# Nanobody design against a UPF0758 domain-containing protein from Micrococcaceae

Target sequence: MREHTSIAQMSIGDRPRERLLSVGIRRLRDVEVLAVIIGSGIRSCSSVELAARILHRTSGAAGLAEASLEQLLEVDGVGPALAMRIVAGSELSRRAARRAKG

Starting nanobody, numbered sequentially along the chain: EVQLQASGGGFVQPGGSLRLSCAASGYNLSIFDMGWFRQAPGKEREFVSAIESGEGGPTYYADSVKGRFTISRDNSKNTVYLQMNSLRAEDTATYYCAPVYTYSSGYSPLFYDYWGQGTQVTVSS

Here is the predicted structure of the unmutated complex.
């Protein structure tokens, strides 16, 4: 037997998006940051659970920054729209970091 | 597939101590909050302790174990520990470790299929 509390069953203030608003982006754990990017989960998997699957596959945020579209599509529950959003966000961050050196 | 291996259980007299370890191959435990859970025969699995991801992350304890148990992690060894002191007969259970997401109103286990066999702790005179 297991205890399970989905994101939908959490108090509203505990949801990653609401925590972002109340405590700020820098206080969120990596799984929470990615859950905000994901937005809504799927029927069988909350956004926090899906974020955990992705971070497991990429061995953390650093690996996520290097993840290919193909690698992300291999994660159960990750479709093309989400995978493209992630790789595009990573690329924009990479460009911003390089330009800040200029 | 990933399996979490809890170890360090055994037989101990009341008042004794044990240190449990949680390790995994192919799985970076530092990415996630980690929790310890226990289940005695005929009872539901219950929360024991958790430690958030990140350096110096907050720790959490069930009221029944506060002051006696200490959770810690060593990311260089990819290992989470549960130091159990002042053990009592009611601590007898199979202990499991698992990745979790902790929040102020509770917790959510993350990978239900990865909990492994657990390690038996038996406290008896």

All structures and outcomes here were predicted by a model, and none was measured.

## CDR2 and CDR3, from target R29 to H4

The first swap was E52W in the binder's CDR2, where E52 had a salt bridge with target R29. The variant matched the starting design in predicted binding and was not kept. W52 lay against R29 in a shifted pose, suggesting that ring contact could stand in for the charge pair.

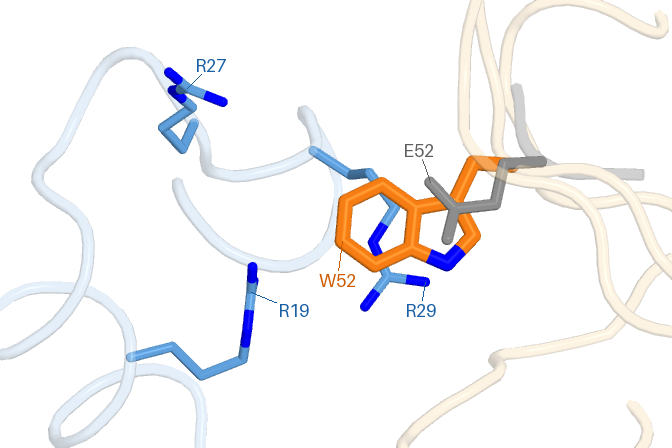
E52W near target R19, R27 and R29, with the old side chain gray, the new one orange and target residues blue. Throughout, dashed lines are the polar contacts of just the one model drawn; the description keeps to bonds found in a majority of the models.

S108A, L110W and Y112R came together in CDR3. S108 had hydrogen-bonded to the backbone of target T5, while L110 rested on target A52 and Y112 on target H4. Once they were introduced, the modelled interaction weakened sharply. No reliable pose emerged, and the three effects could not be separated.

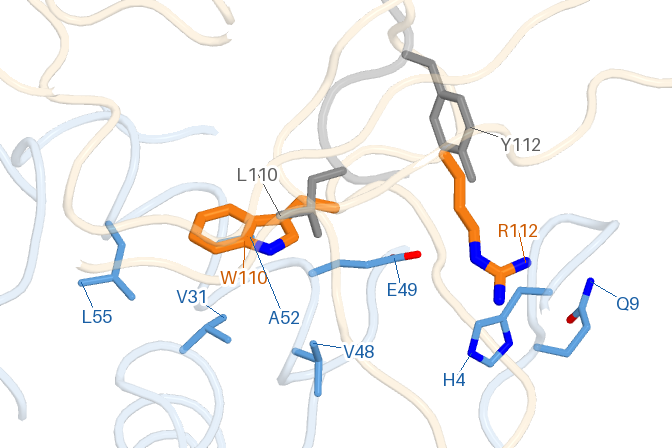
L110W and Y112R near target H4, V48, E49 and A52.

Y101R replaced a CDR3 tyrosine that sat among target I7, M10, R29, V31, E32 and V48 and hydrogen-bonded to E32. The variant showed a large predicted loss in affinity, and its placement was uncertain. Arginine probably suited this partly hydrophobic site poorly.

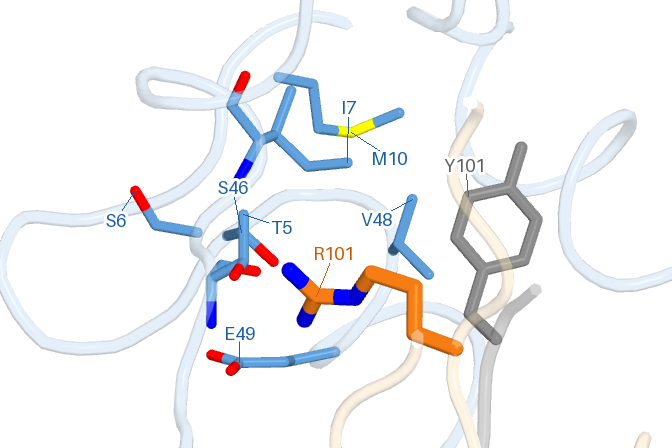
Y101R laid onto the earlier pose, near target I7, M10 and V48.

Next door, T102Y altered a residue whose backbone and side chain both hydrogen-bonded to target R29. Computed binding went down steeply. The model could not settle on a pose, perhaps because the ring crowded that close approach.

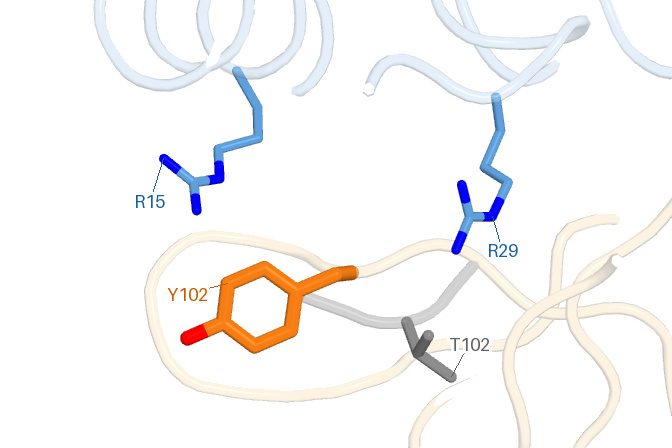
T102Y near target R15 and R29.

Y103W, Y107H and P109Y were combined in CDR3. Y103 had lain against target T5, M10 and D14, while Y107 grazed target E3 and T5, and P109 grazed target H4. Predicted binding dropped, so the set was discarded. In a shifted pose, W103 and Y109 met target I7, Y109 hydrogen-bonded to target E49, binder F111 reached target V48, and H107 made no lasting contact. Hydrogen bonds from binder T102 to target R29 and from binder S104 and S105 to target D14 were lost, which may have outweighed the gains.

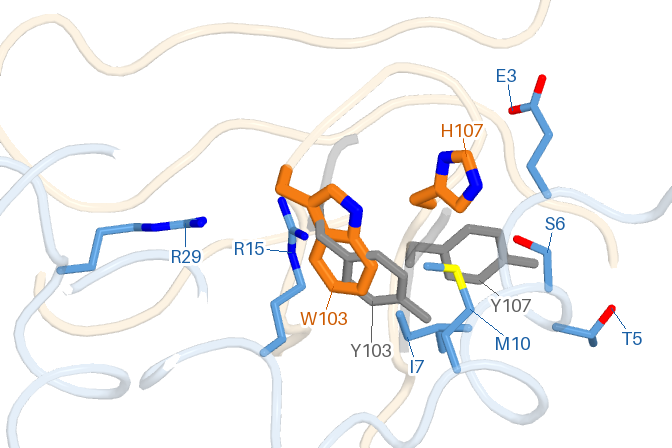
Y103W and Y107H near target E3, T5, I7 and M10.

## The CDR3 aromatics and neighbouring CDR2

Y101D put an acid in place of the ring lodged between target M10, V31, E32 and V48. In the model, it appeared to compromise binding severely and left no dependable pose. Aspartate likely filled too little space and brought a negative charge near E32.

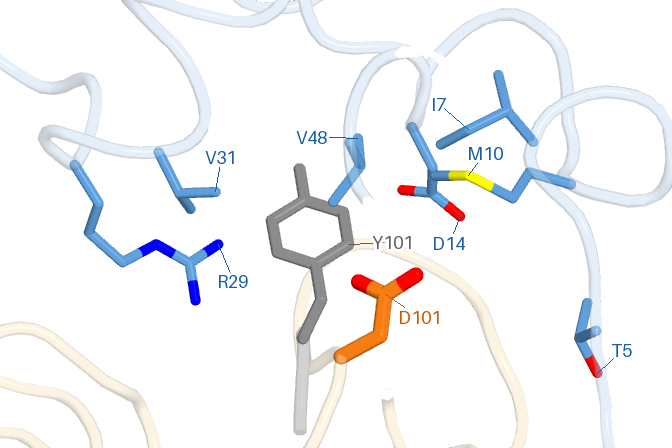
Y101D laid onto the earlier pose, near target M10, R29, V31 and V48.

S53F enlarged a CDR2 residue that only brushed target R29. It fell far short of the running best in predicted binding. The complex was not reliably placed, possibly for lack of room for a phenyl ring.

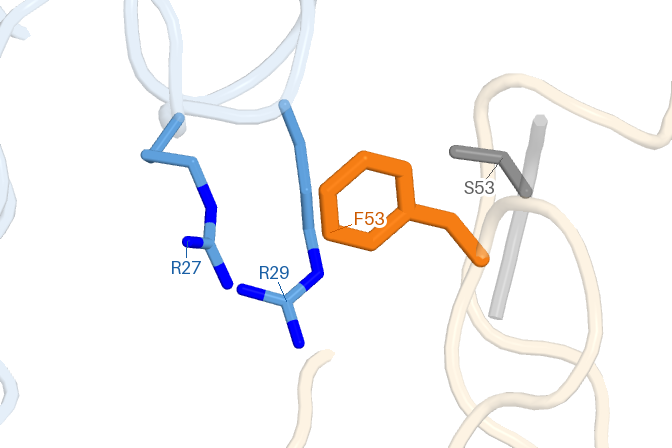
S53F near target R27 and R29.

Y101L, L110T and Y112W changed the binder residues that met target M10 and E32, target A52, and target H4, respectively. With these swaps, the predicted interaction weakened greatly and no clear pose remained. Leucine lacks the ring and hydroxyl of Y101, but the other swaps may also have contributed.

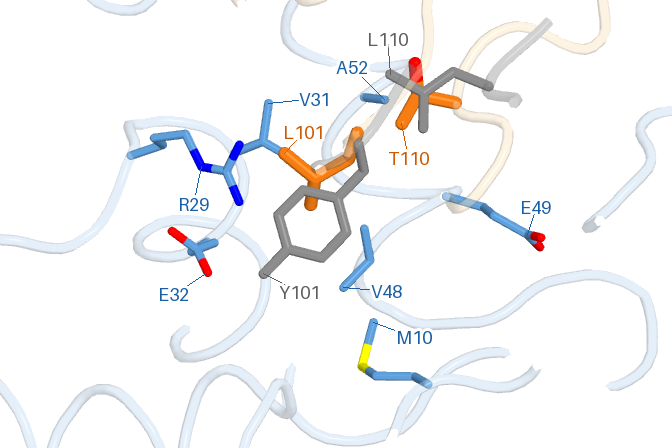
Y101L and L110T near target M10, E32, V48 and A52.

Y103R replaced the ring lying on target T5, M10 and D14. Expected affinity fell far below the running best, still the starting design. The pose was uncertain. Although arginine could in principle pair with D14, the tyrosine's packing seemed to matter more.

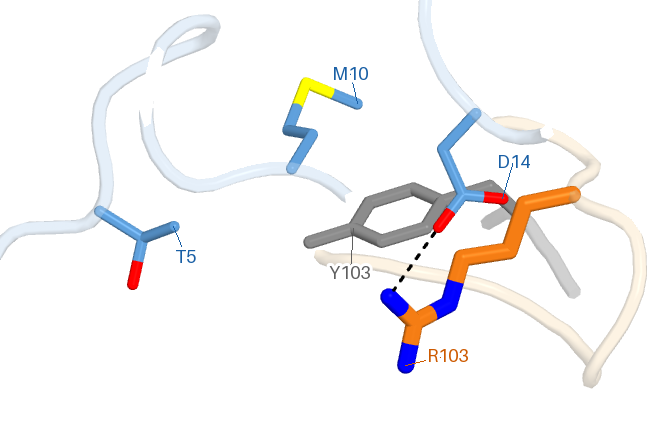
Y103R near target T5, M10 and D14.

## CDR1, CDR2 and the target's N-terminal segment

N28D changed a CDR1 residue with no persistent target contact. Predicted binding stayed put, and the swap was dropped. D28 also remained unengaged, which probably explained the indifference.

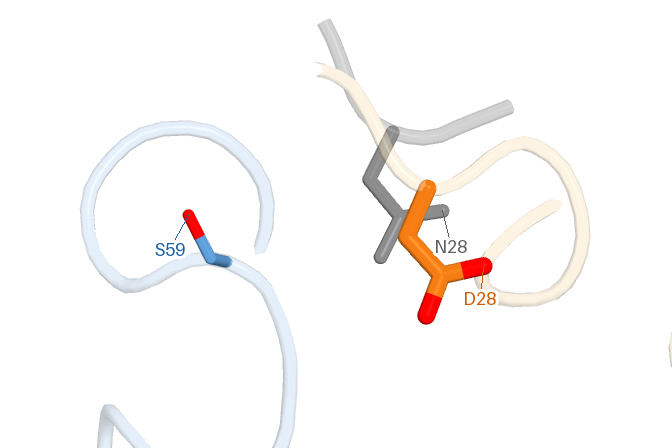
N28D near target S59.

S108Y replaced the CDR3 serine hydrogen-bonded to the backbone of target T5. Modelled binding rose, and this variant became the running best. Y108 lay against target T5 and S6 and hydrogen-bonded to target E49, apparently tying the N-terminal segment to a helix that serine had not reached. Binder R45 also gained a salt bridge to target E3, binder Y60 met target M1, and binder Y103 hydrogen-bonded to target H4.

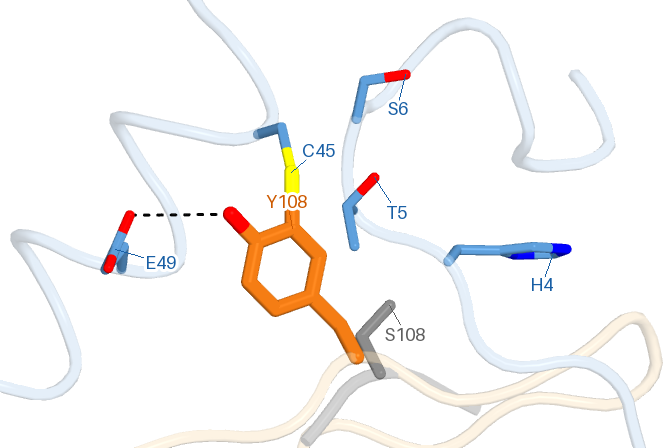
S108Y near target H4, T5, S6 and E49.

On that background, E52Y removed the binder glutamate's salt bridge to target R29. It appeared neutral in the prediction and was not retained. Y52 packed against R29 and hydrogen-bonded to it, plausibly an even trade.

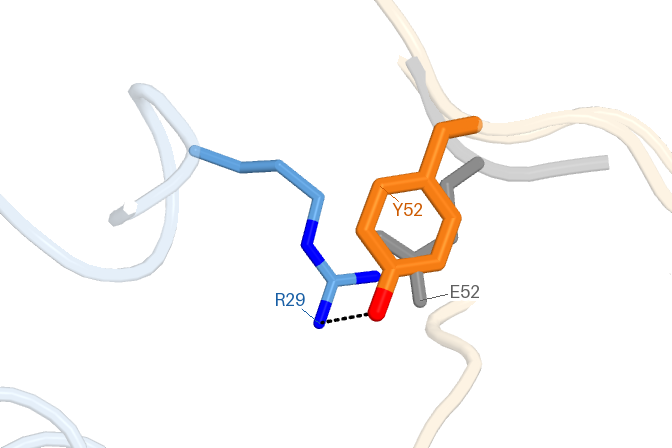
E52Y beside target R29.

Y112K replaced a CDR3 tyrosine that by now hydrogen-bonded to target E3. The variant badly underperformed the running best in computed binding. No trustworthy pose was found. Losing the hydrogen bond may have mattered, though that hardly explained so large a fall.

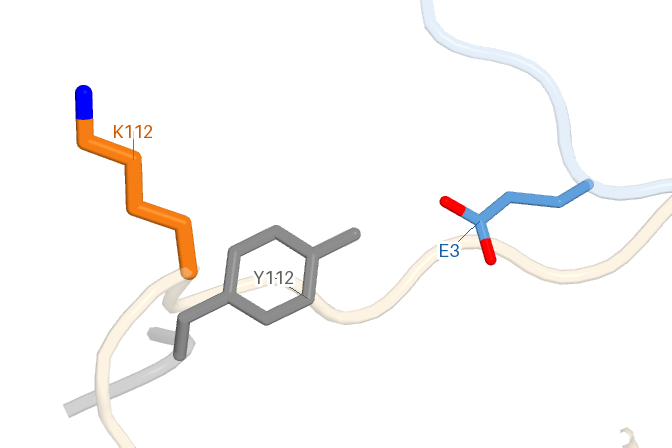
Y112K laid onto the earlier pose, near target E3.

## Around target R29, E3 and H56

E52Y, G54S and T102V were made together. Binder E52 had paired with target R29, G54 had no regular partner, and T102 touched target M1 and bonded to R29 through its backbone. The predicted interaction strengthened, and all three were carried forward. Y52 lay against and hydrogen-bonded to R29, S54 stayed free, and V102 kept the backbone bond. Contacts from position 102 to target M1 and from binder F111 to target R53 disappeared. Valine, unlike tyrosine, preserves threonine's shape, which may explain its tolerance. E52Y alone had been neutral, and the source of the gain was unresolved.

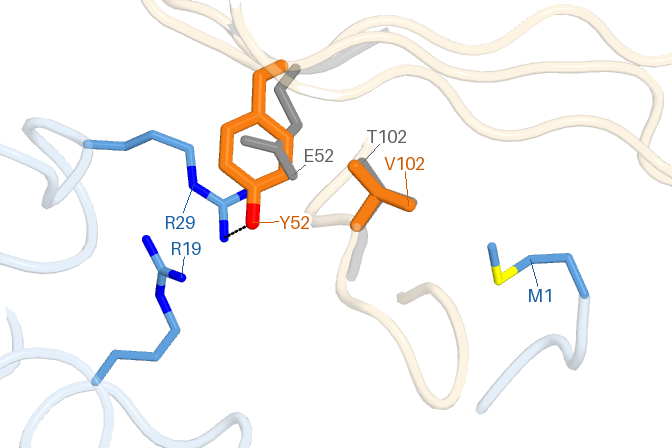
E52Y and T102V near target M1, R19 and R29.

Y27N changed a CDR1 residue then in only light contact with target H56. Predicted affinity was on a par with the running best, so the swap was set aside. N27 hydrogen-bonded to H56 and binder F111 regained target R53, but binder F32 lost target L55, changes that may have cancelled out.

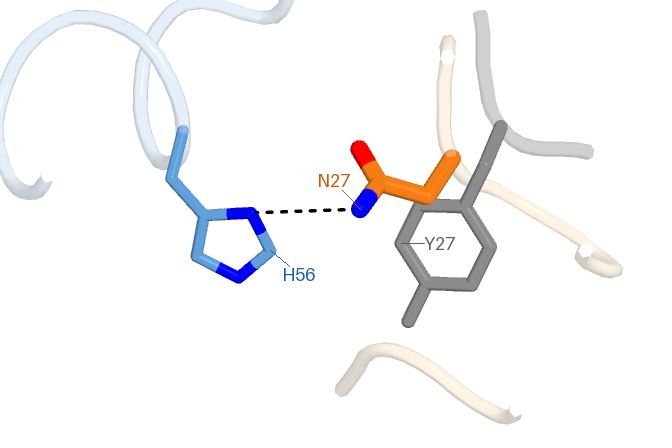
Y27N beside target H56.

Y112K was tried again, now that binder Y112 had no stable target contact. Computed binding went up, making this the running best. K112 only skimmed target E3 and T5. Binder I31 gained target L55, binder F32 took over target V31 from binder Y101, and Y101 hydrogen-bonded to the backbone of target D14. The opposite outcomes suggested that the tyrosine was dispensable once disengaged, with the benefit perhaps arising indirectly.

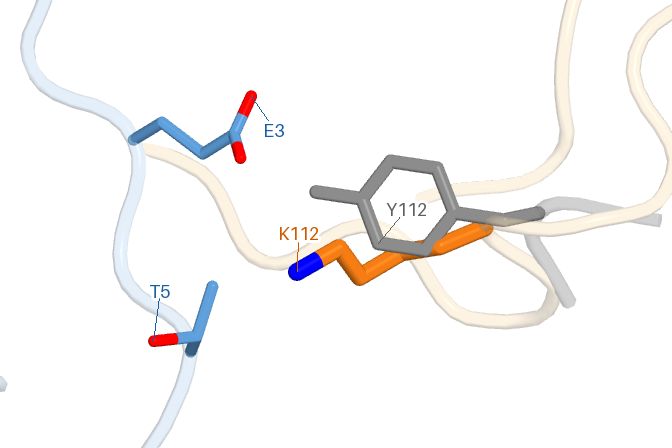
Y112K near target E3 and T5, with the old binder laid onto the new pose.

Y27N, N28T and S53V were then combined. Binder Y27 had rested on target H56, N28 lacked a consistent partner, and S53 grazed target R29. Predicted binding rose, and the set was kept. N27 met target S59 and hydrogen-bonded to its backbone, T28 stayed free, and V53 packed against R29, where its compact shape may have fitted better than phenylalanine. Binder Y108 gained target M10, while binder F32 lost target V31. No swap could be credited individually.

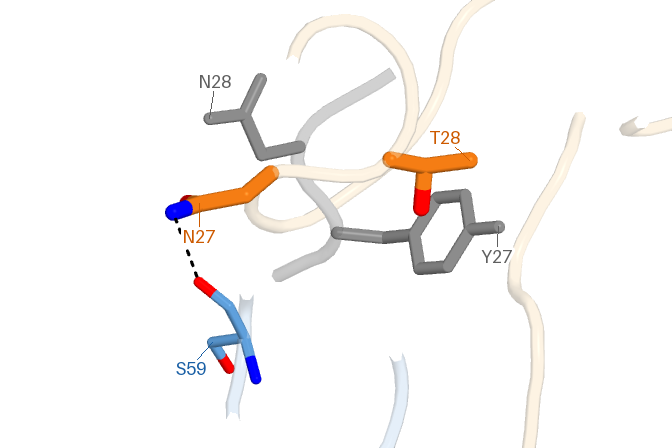
Y27N and N28T near target S59, with the old binder laid onto the new pose.

## The whole interface

That variant was the best overall, with a confidently modelled interface and far better predicted binding than the start. It carried Y27N, N28T, E52Y, S53V, G54S, T102V, S108Y and Y112K.

Final sequence: EVQLQASGGGFVQPGGSLRLSCAASGNTLSIFDMGWFRQAPGKEREFVSAIYVSEGGPTYYADSVKGRFTISRDNSKNTVYLQMNSLRAEDTATYYCAPVYVYSSGYYPLFKDYWGQGTQVTVSS

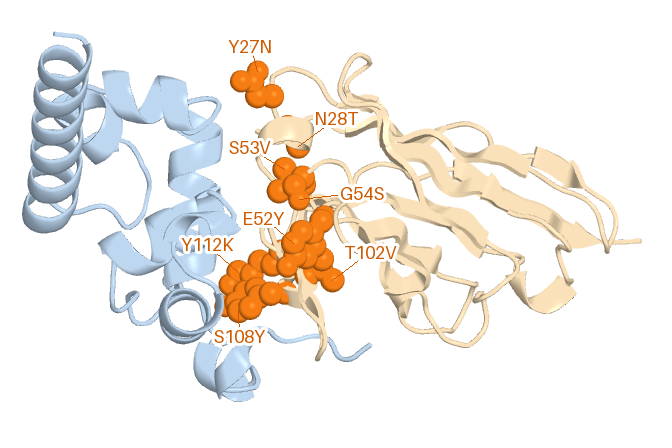
The final complex, with the target pale blue, the binder pale orange and side chains differing from the start as orange spheres.

The predictions favored a tyrosine-rich CDR3. Binder Y101 packed against target M10 and V48 and bonded to E32, Y103 covered target H4, M10 and D14, and Y108 linked the target's N-terminal segment to E49. Binder Y107 paired backbones with target R2 and H4, while S105 supplied a hydroxyl near target S11 and D14.

Around target R29, the favored arrangement was binder D33 for a salt bridge, glutamate or an aromatic at 52, and compact side chains at 53 and 102. The hydrophobic binder residues I31, F32, L110 and F111 covered the target stretch from V48 to G60, though none was tested alone.

The predictions argued against arginine or aspartate at binder position 101, arginine at 103, and large rings at 53 or 102. They favored lysine at 112 only after the tyrosine there had lost its contact, so a swap was worth reassessing once the surrounding interface changed.